Refining a nanobody against a HesB/YadR/YfhF-family protein

The target was a HesB/YadR/YfhF-family protein from Sphaerobacteraceae, possibly a single domain of it.

Target sequence: MIEVTERALDELEAIREASNPQPGQGITLVVDDSGDLGLALAWPQEDDQVVERDGQPVIIIPKVLMDPLDGVIIDYQDVPGQEGFTLTRP

The site took in a helical stretch from R7 to S19, strands bearing the hydrophobic L29, L37, L39, F85 and L87, and a loop from D78 to E83. It was rich in acidic side chains. The binder was a 123-residue nanobody, numbered sequentially along its chain rather than by an antibody scheme.

Starting nanobody: QVQLQESGGGLVQPGGSLRLSCAASGDISSIFRVGWYRQAPGHQRELVAVKLIRRRARYTESVKGRFTISRDNARKMVYLQMNSLKPEDTAVYYCNAKDSANVRLGYPVESYWGQGTQVTVSS

Here is the predicted structure of the unmutated complex.
């Protein structure tokens, strides 16, 4: 199971809104050629982990990423020069 | 590309007020977060205020209740209203905007910075 902190959800919701989503779209995780996790808009698919706010998807964890990301906490840090999303396993 | 330019800094007595402005130009369509930072001589740059789309603003503890960030998307402006100014608020103030287009988890989010505007609070 992947955990997304309230701090990270705040940032993700803002990213979603800035991206001009269509109704029902949320932010999904995409793996690039380097193996890094980027963001894109998508509609939730069956068996995805979806985190909602006010009935709208905010972040969508694709089914295929659930096992690789099991136990991960997605957070956001506000350290100047290092501001961004973090991935940690406790 | 986004370009940011601050204005409104100056010399003010303790207890006084200033309003900083930040004008944005270029394509702001993927800007999800704006903020104000400050840097005093001999110190690291620190976050002062952050505004996310559709969320309450957040402030560093030392300025809560005294400073207000606001955003006018139609005019591409970000403001910082600074009230009850203290000598410790003396710094160069920088406008910052963060772009969603290149976000990667585990990496710093890319930022655009203004050139800064000096705020000096002294008798």
């Amino acid at each position: 199971m992947i955990e997304v902190t309230e701090r990270a959800l705040d940032e993700l919701e803002a990213i979603r809104e800035a991206s001009n989503p269509q109704p029902g779209q949320g932010i999904t995780l995409v793996v690039d050629d380097s193996g890094d996790l980027g963001l894109a808009l998508a509609w939730p698919q069956e068996d995805d982990q979806v985190v909602e706010r006010d009935g709208q998807p905010v972040i969508i964890i694709p089914k295929v990423l659930m096992d690789p990301l099991d136990g991960v906490i997605i957070d956001y840090q506000d350290v100047p020069g290092q501001e961004g999303f973090t991935l940690t396993r406790p | 590309q986004v370009q940011l330019q601050e204005s409104g800094g100056g010399l003010v007595q303790p207890g006084g007020s200033l309003r900083l402005s930040c004008a944005a130009s270029g394509d702001i369509s993927s800007i999800f977060r704006v903020g104000w930072y400050r840097q005093a001589p001999g110190h690291q740059r620190e976050l002062v205020a952050v505004k996310l789309i559709r969320r309450r603003a957040r402030y560093t503890e030392s300025v809560k209740g005294r400073f207000t960030i606001s955003r006018d998307n139609a005019r591409k402006m970000v403001y910082l209203q600074m009230n009850s100014l203290k000598p410790e608020d003396t710094a160069v103030y920088y406008c910052n905007a963060k772009d969603s287009a290149n976000v990667r988890l585990g990496y710093p989010v890319e930022s655009y910075w203004g050139q800064g505007t000096q705020v000096t609070v002294s008798s």

Each mutant was made from the incumbent, the best design up to that point, and compared with it. All structures, and all gains, losses and ties, were computed rather than measured.

Mutant 1. When I53V was applied to the binder, predicted binding went down. In CDR2, isoleucine had rested against A14, E17 and A18 of the target helix. Valine, one carbon shorter, no longer reached A18, and framework L47 lost touch with target D78. Thinner packing may explain the drop in this background.

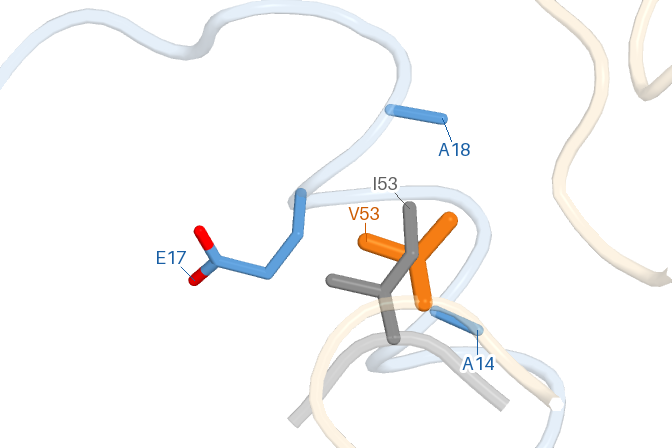
I53V beside target A14, E17 and A18, with the old side chain in gray, the new one in orange and target residues in blue. In every panel, a dashed line is a polar contact in that particular model; only those that persist from model to model count as bonds in the text.

Mutant 2. Predicted engagement of the target by the K98R mutant waned sharply. Arginine kept this CDR3 position's salt bridge to target E83, but binder R33, Y37 and L47 lost their packing against target Y76, E83 and D78, respectively. The broader arginine head probably disturbed its neighbors despite carrying the same charge.

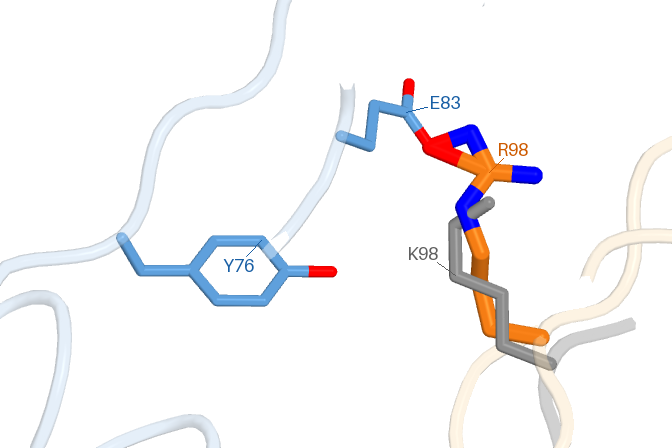
K98R with target Y76 and E83.

Mutant 3. For R33S, predicted affinity was greatly diminished versus the incumbent. This CDR1 arginine had formed salt bridges with target E11, D78 and E83 and had both hydrogen-bonded to and leaned on Y76, while sitting near the like-charged R7. The serine mutant could not be placed reliably, perhaps because so short a side chain left a gap.

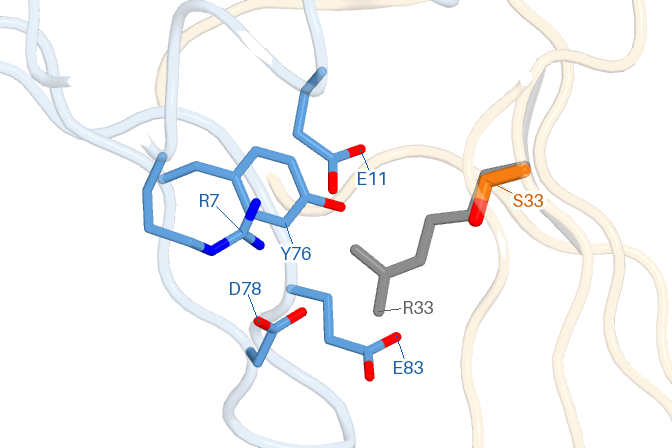
R33S, laid onto the earlier design's pose, with target R7, E11, Y76, D78 and E83.

Mutant 4. After P108K and V109H, the binder showed a large loss in predicted affinity. In CDR3, lysine traded proline's contact with target Q82 for packing and a hydrogen bond at G81. Histidine kept the backbone bond to target E83 and added a hydrogen bond to Y76, while binder R33 lost its Y76 packing and E83 bridge. The new bonds apparently did not compensate, though neither change could be blamed alone.

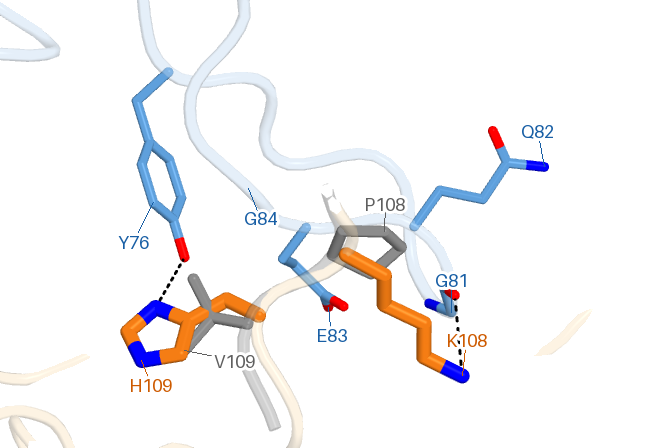
P108K and V109H with target Y76, G81, Q82, E83 and G84.

Mutant 5. The R54W mutant lost much of its predicted affinity. The CDR2 arginine had lain against target E17 and formed a salt bridge with it. With tryptophan, no dependable binding arrangement emerged. Its bulky, rigid ring may have fitted poorly beside the target helix.

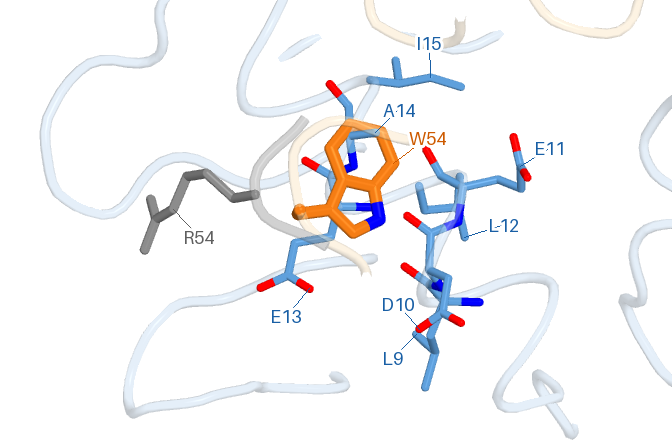
R54W, laid onto the earlier design's pose, with target residues L9 through I15.

Mutant 6. P108L was compared with the incumbent, and its predicted binding was judged far worse. Proline had touched target Q82, whereas the leucine mutant's placement was uncertain. Proline restricts the backbone, so it may have held CDR3 in shape for neighboring V109 to hydrogen-bond with target E83.

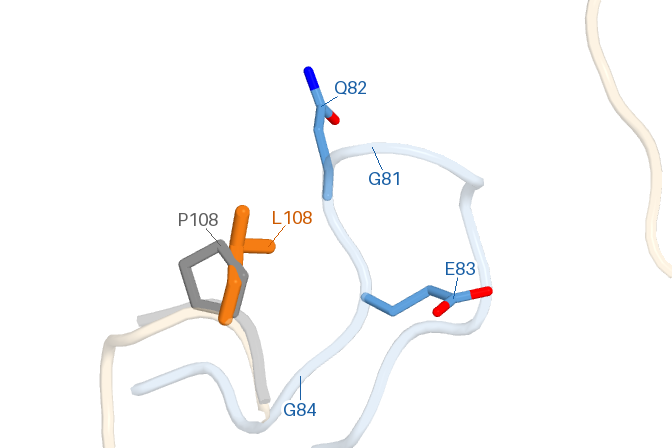
P108L with target G81, Q82, E83 and G84.

Mutant 7. With R33Q applied, predicted binding stayed about flat, and the incumbent stood. Glutamine gave up arginine's salt bridges and only grazed target E11 and Y76, while binder R58 lost its own bridge to E11. The contacts did not explain the tie. Set beside R33S, it suggested that side-chain length mattered more here than charge.

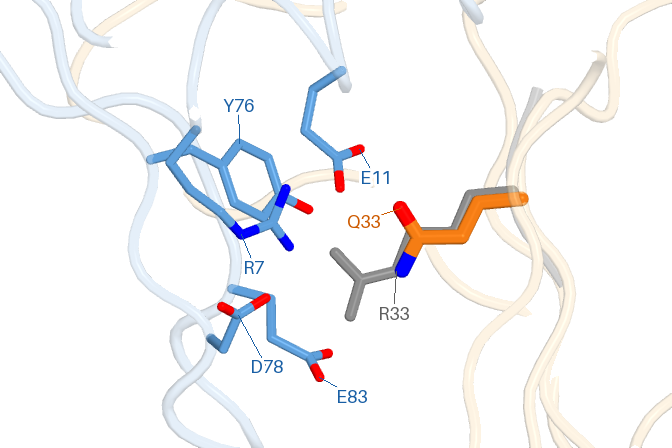
R33Q with target R7, E11, Y76, D78 and E83.

Mutant 8. Predicted engagement by the L105I mutant persisted essentially unchanged. At this CDR3 position, isoleucine kept the backbone hydrogen bond to target L37 and the packing against L37, F85 and L87, exchanging L29 for L39. The hydrophobic patch seemed to accept either isomer, and leucine stayed.

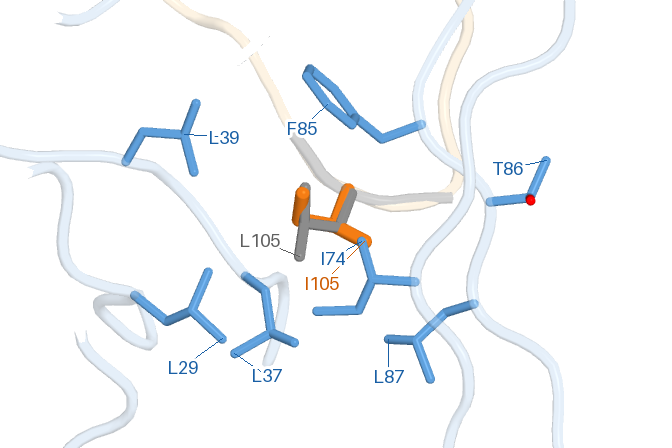
L105I with target L29, L37, L39, I74, F85, T86 and L87.

Mutant 9. For S100Q, predicted affinity fell far below the incumbent's. The small CDR3 serine had sat against target I15, and the glutamine mutant yielded no trustworthy complex. There was probably too little room against the helix for a longer side chain.

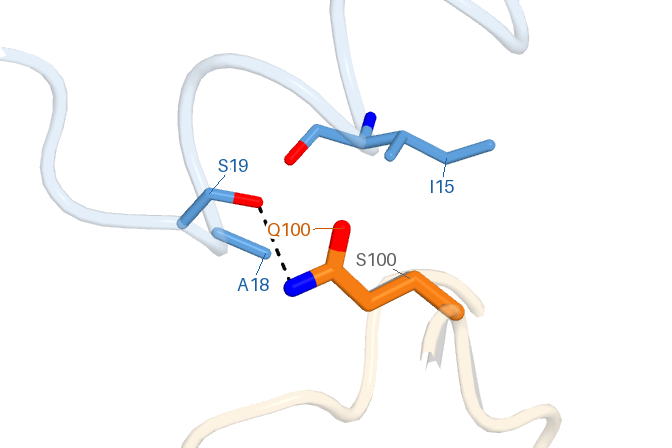
S100Q with target I15, A18 and S19.

Mutant 10. After S29R, the binder showed rough parity in predicted affinity with the incumbent. Both serine and arginine merely brushed target A18 from CDR1. The added charge found no acidic partner, which likely explained the lack of effect.

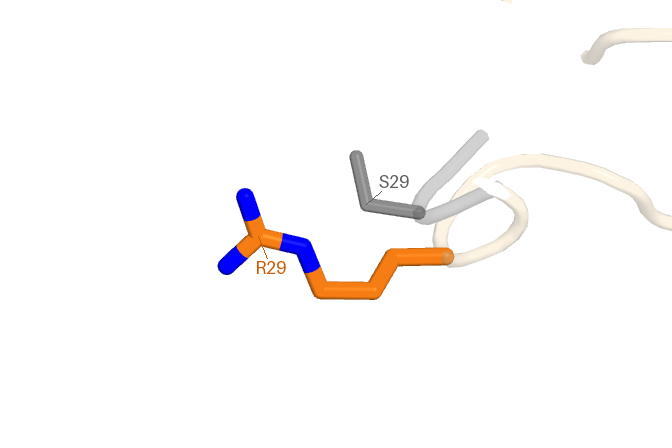
S29R, with no target residue close enough to be drawn.

Mutant 11. The F32W mutant gained predicted affinity and became the incumbent. Tryptophan kept phenylalanine's CDR1 contacts with target A14 and I15 and added a hydrogen bond to E11, something its ring NH permits and phenylalanine cannot offer. This plausibly outweighed losses nearby, including binder R33's hydrogen bond to target Y76 and its bridge to E83.

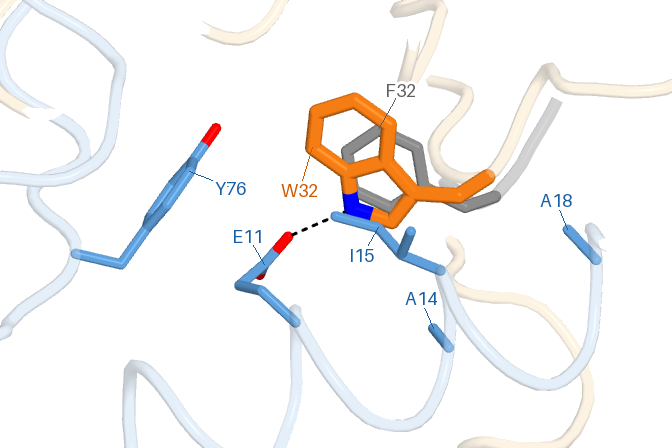
F32W with target E11, A14, I15, A18 and Y76.

Mutant 12. The mutant combining I53V and Y107R was weighed against the incumbent, and its predicted binding was judged better, so both changes were carried forward. In CDR3, arginine replaced tyrosine's hydrogen bond to target D36 with a salt bridge, while binder R104 lost its bridge to that aspartate. Valine touched target A14, E17 and A18, where the incumbent's isoleucine had touched only A18. The charge pairing was an appealing explanation, since I53V alone had fared worse, but the background had changed and Y107R was never tested by itself.

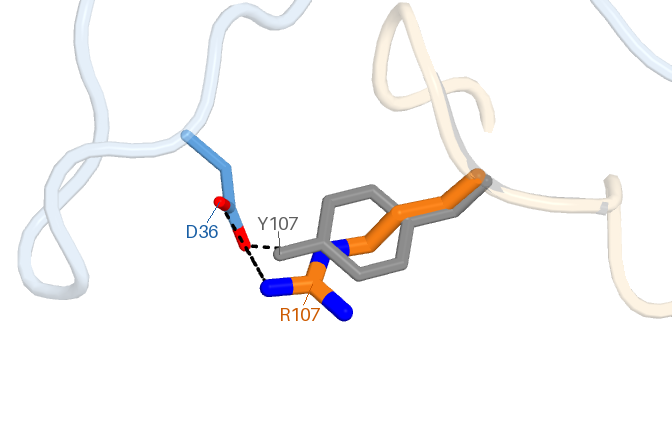
Y107R with target D36.

Mutant 13. When I31V and R55E were applied together, predicted binding stayed about level, and neither was kept. Position 31 in CDR1 only skimmed target A18 with either residue. In CDR2, R55 had bridged to target D10 and E13, whereas glutamate made no lasting contact. Those bridges may have been worth little, partly because the arginine also lay near the target's positive R53.

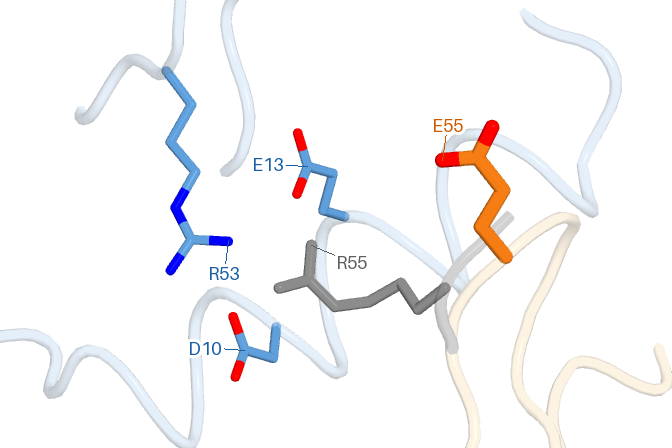
R55E with target D10, E13 and R53.

Mutant 14. Predicted engagement by the S100A mutant remained much the same, and serine stayed. Alanine nestled against target I15 just as serine had. Together with S100Q, this suggested that the position needed smallness rather than a hydroxyl group.

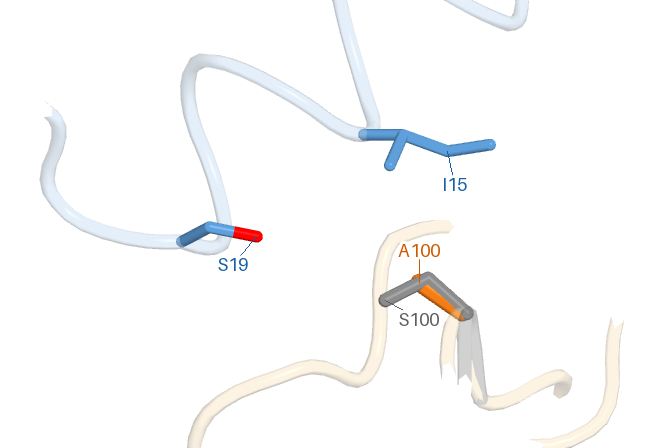
S100A with target I15 and S19.

Mutant 15. For S29G, predicted affinity was roughly retained, and the incumbent held. Serine had lightly touched target A18 and S19, and glycine still grazed A18. With arginine also tolerated, this position appeared to lie at the rim of the interface.

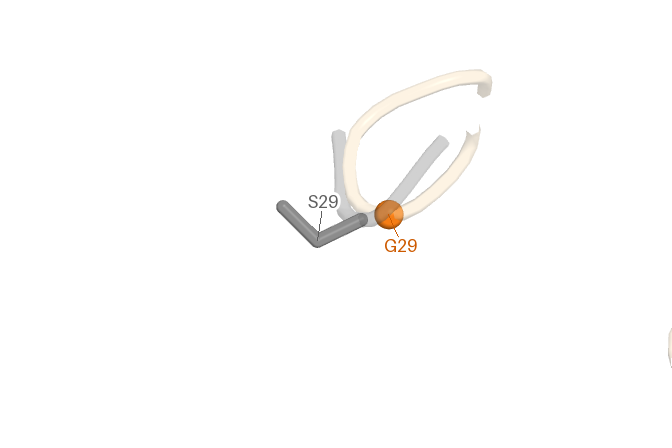
S29G, with no target residue near enough to be drawn.

Mutant 16. After K98N and P108K, the binder showed a loss in predicted affinity. Asparagine gave up the salt bridge to target E83 and hydrogen-bonded to Y76, while the new lysine bridged to target D36 in place of proline's contact with Q82. The binder shifted on the target, and its Y37, S100 and V103 lost links to target E83, I15 and F85, respectively. New contacts, including a bridge from binder R45 to target E83, seemingly fell short, but the two changes' shares could not be separated.

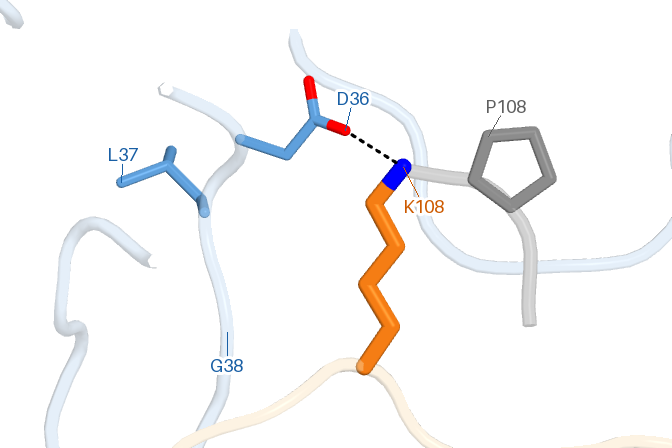
P108K, with the old binder laid onto the new pose, beside target D36, L37 and G38.

Mutant 17. The R55N mutant roughly kept its predicted affinity and was not adopted. Asparagine made no persistent contact, but neighboring binder R56 took over the bridges to target D10 and E13. That may have cushioned the change, although mutant 13 had tied without such a handover, suggesting that R55 was simply dispensable.

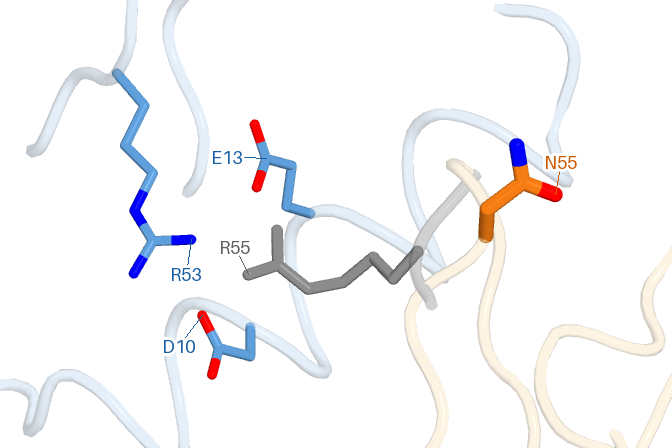
R55N with target D10, E13 and R53.

Mutant 18. The mutant carrying K98S and L105I was set against the incumbent, and its predicted binding was judged far worse. Serine lost lysine's hold on target E83, and binder R33 lost its bridge to target E11 and its packing against Y76. Isoleucine made the same contacts as in mutant 8, where it had been neutral alone, so K98S was the likelier cause.

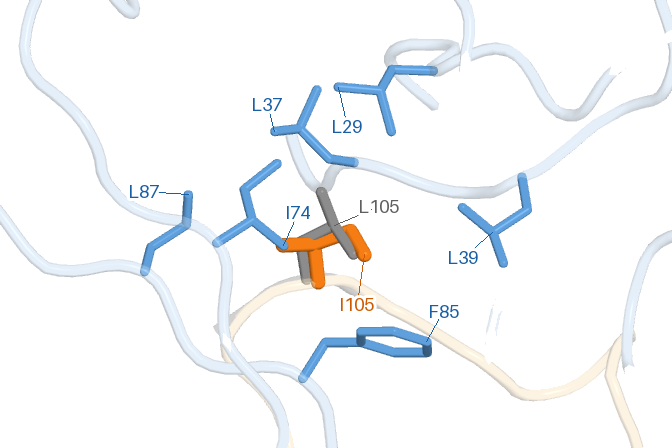
L105I with target L29, L37, L39, I74, F85 and L87.

Mutant 19. When R54G was applied, predicted binding went up, and the mutant became the incumbent. Glycine surrendered arginine's packing and salt bridge with target E17 and made no stable contact of its own, so the contacts did not explain the gain. Given the result with tryptophan, less bulk or more backbone freedom may have suited this part of CDR2.

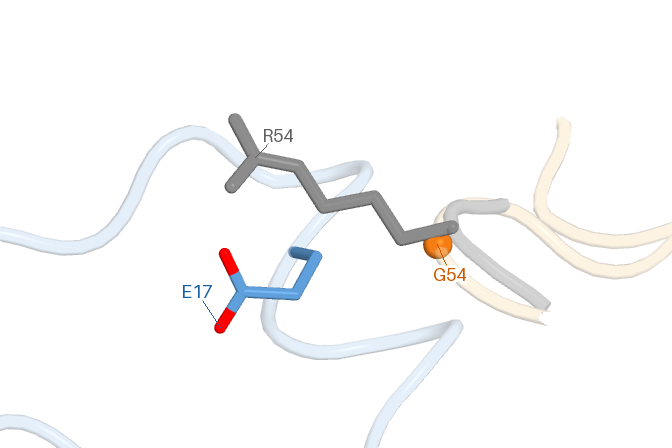
R54G with target E17.

The best design overall was mutant 19, which carried F32W, I53V, R54G and Y107R. It was predicted to bind far better than the starting nanobody, with a confidently modelled interface.

Final nanobody: QVQLQESGGGLVQPGGSLRLSCAASGDISSIWRVGWYRQAPGHQRELVAVKLVGRRARYTESVKGRFTISRDNARKMVYLQMNSLKPEDTAVYYCNAKDSANVRLGRPVESYWGQGTQVTVSS

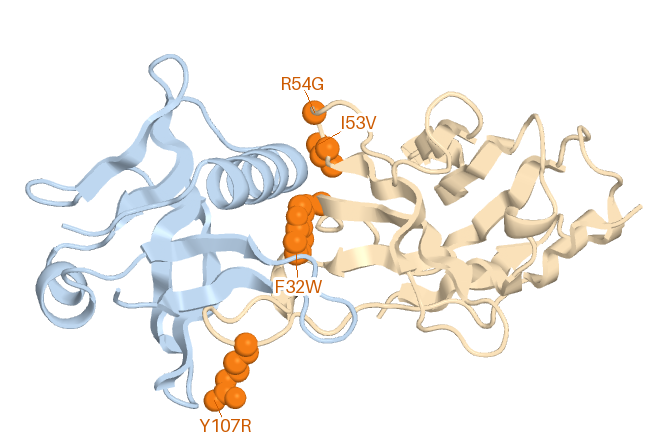
The whole final complex, with the target in pale blue, the binder in pale orange and the side chains that differ from the start as orange spheres.

Along the target helix, the predictions favored tryptophan at binder position 32, covering target A14 and I15 while hydrogen-bonding to E11. They also favored a small residue at binder position 100 and glycine at 54. Valine at 53 was retained only in company with Y107R.

On the target's strands, the favored designs placed leucine or isoleucine at binder position 105 against the hydrophobic patch around L37, F85 and L87. Binder residues 105, 106 and 109 made backbone hydrogen bonds to target L37, F85 and E83, and proline was preferred at binder position 108.

The target's acidic surface rewarded positive charge only selectively. The predictions favored lysine specifically at binder position 98, facing target E83, and the best design paired its R107 with target D36. Binder position 33 accepted either arginine or glutamine, while positions 29 and 55 were permissive. The changes to avoid, by these predictions, were replacing K98 or P108, shortening R33 to serine, and putting bulk such as tryptophan at 54 or glutamine at 100.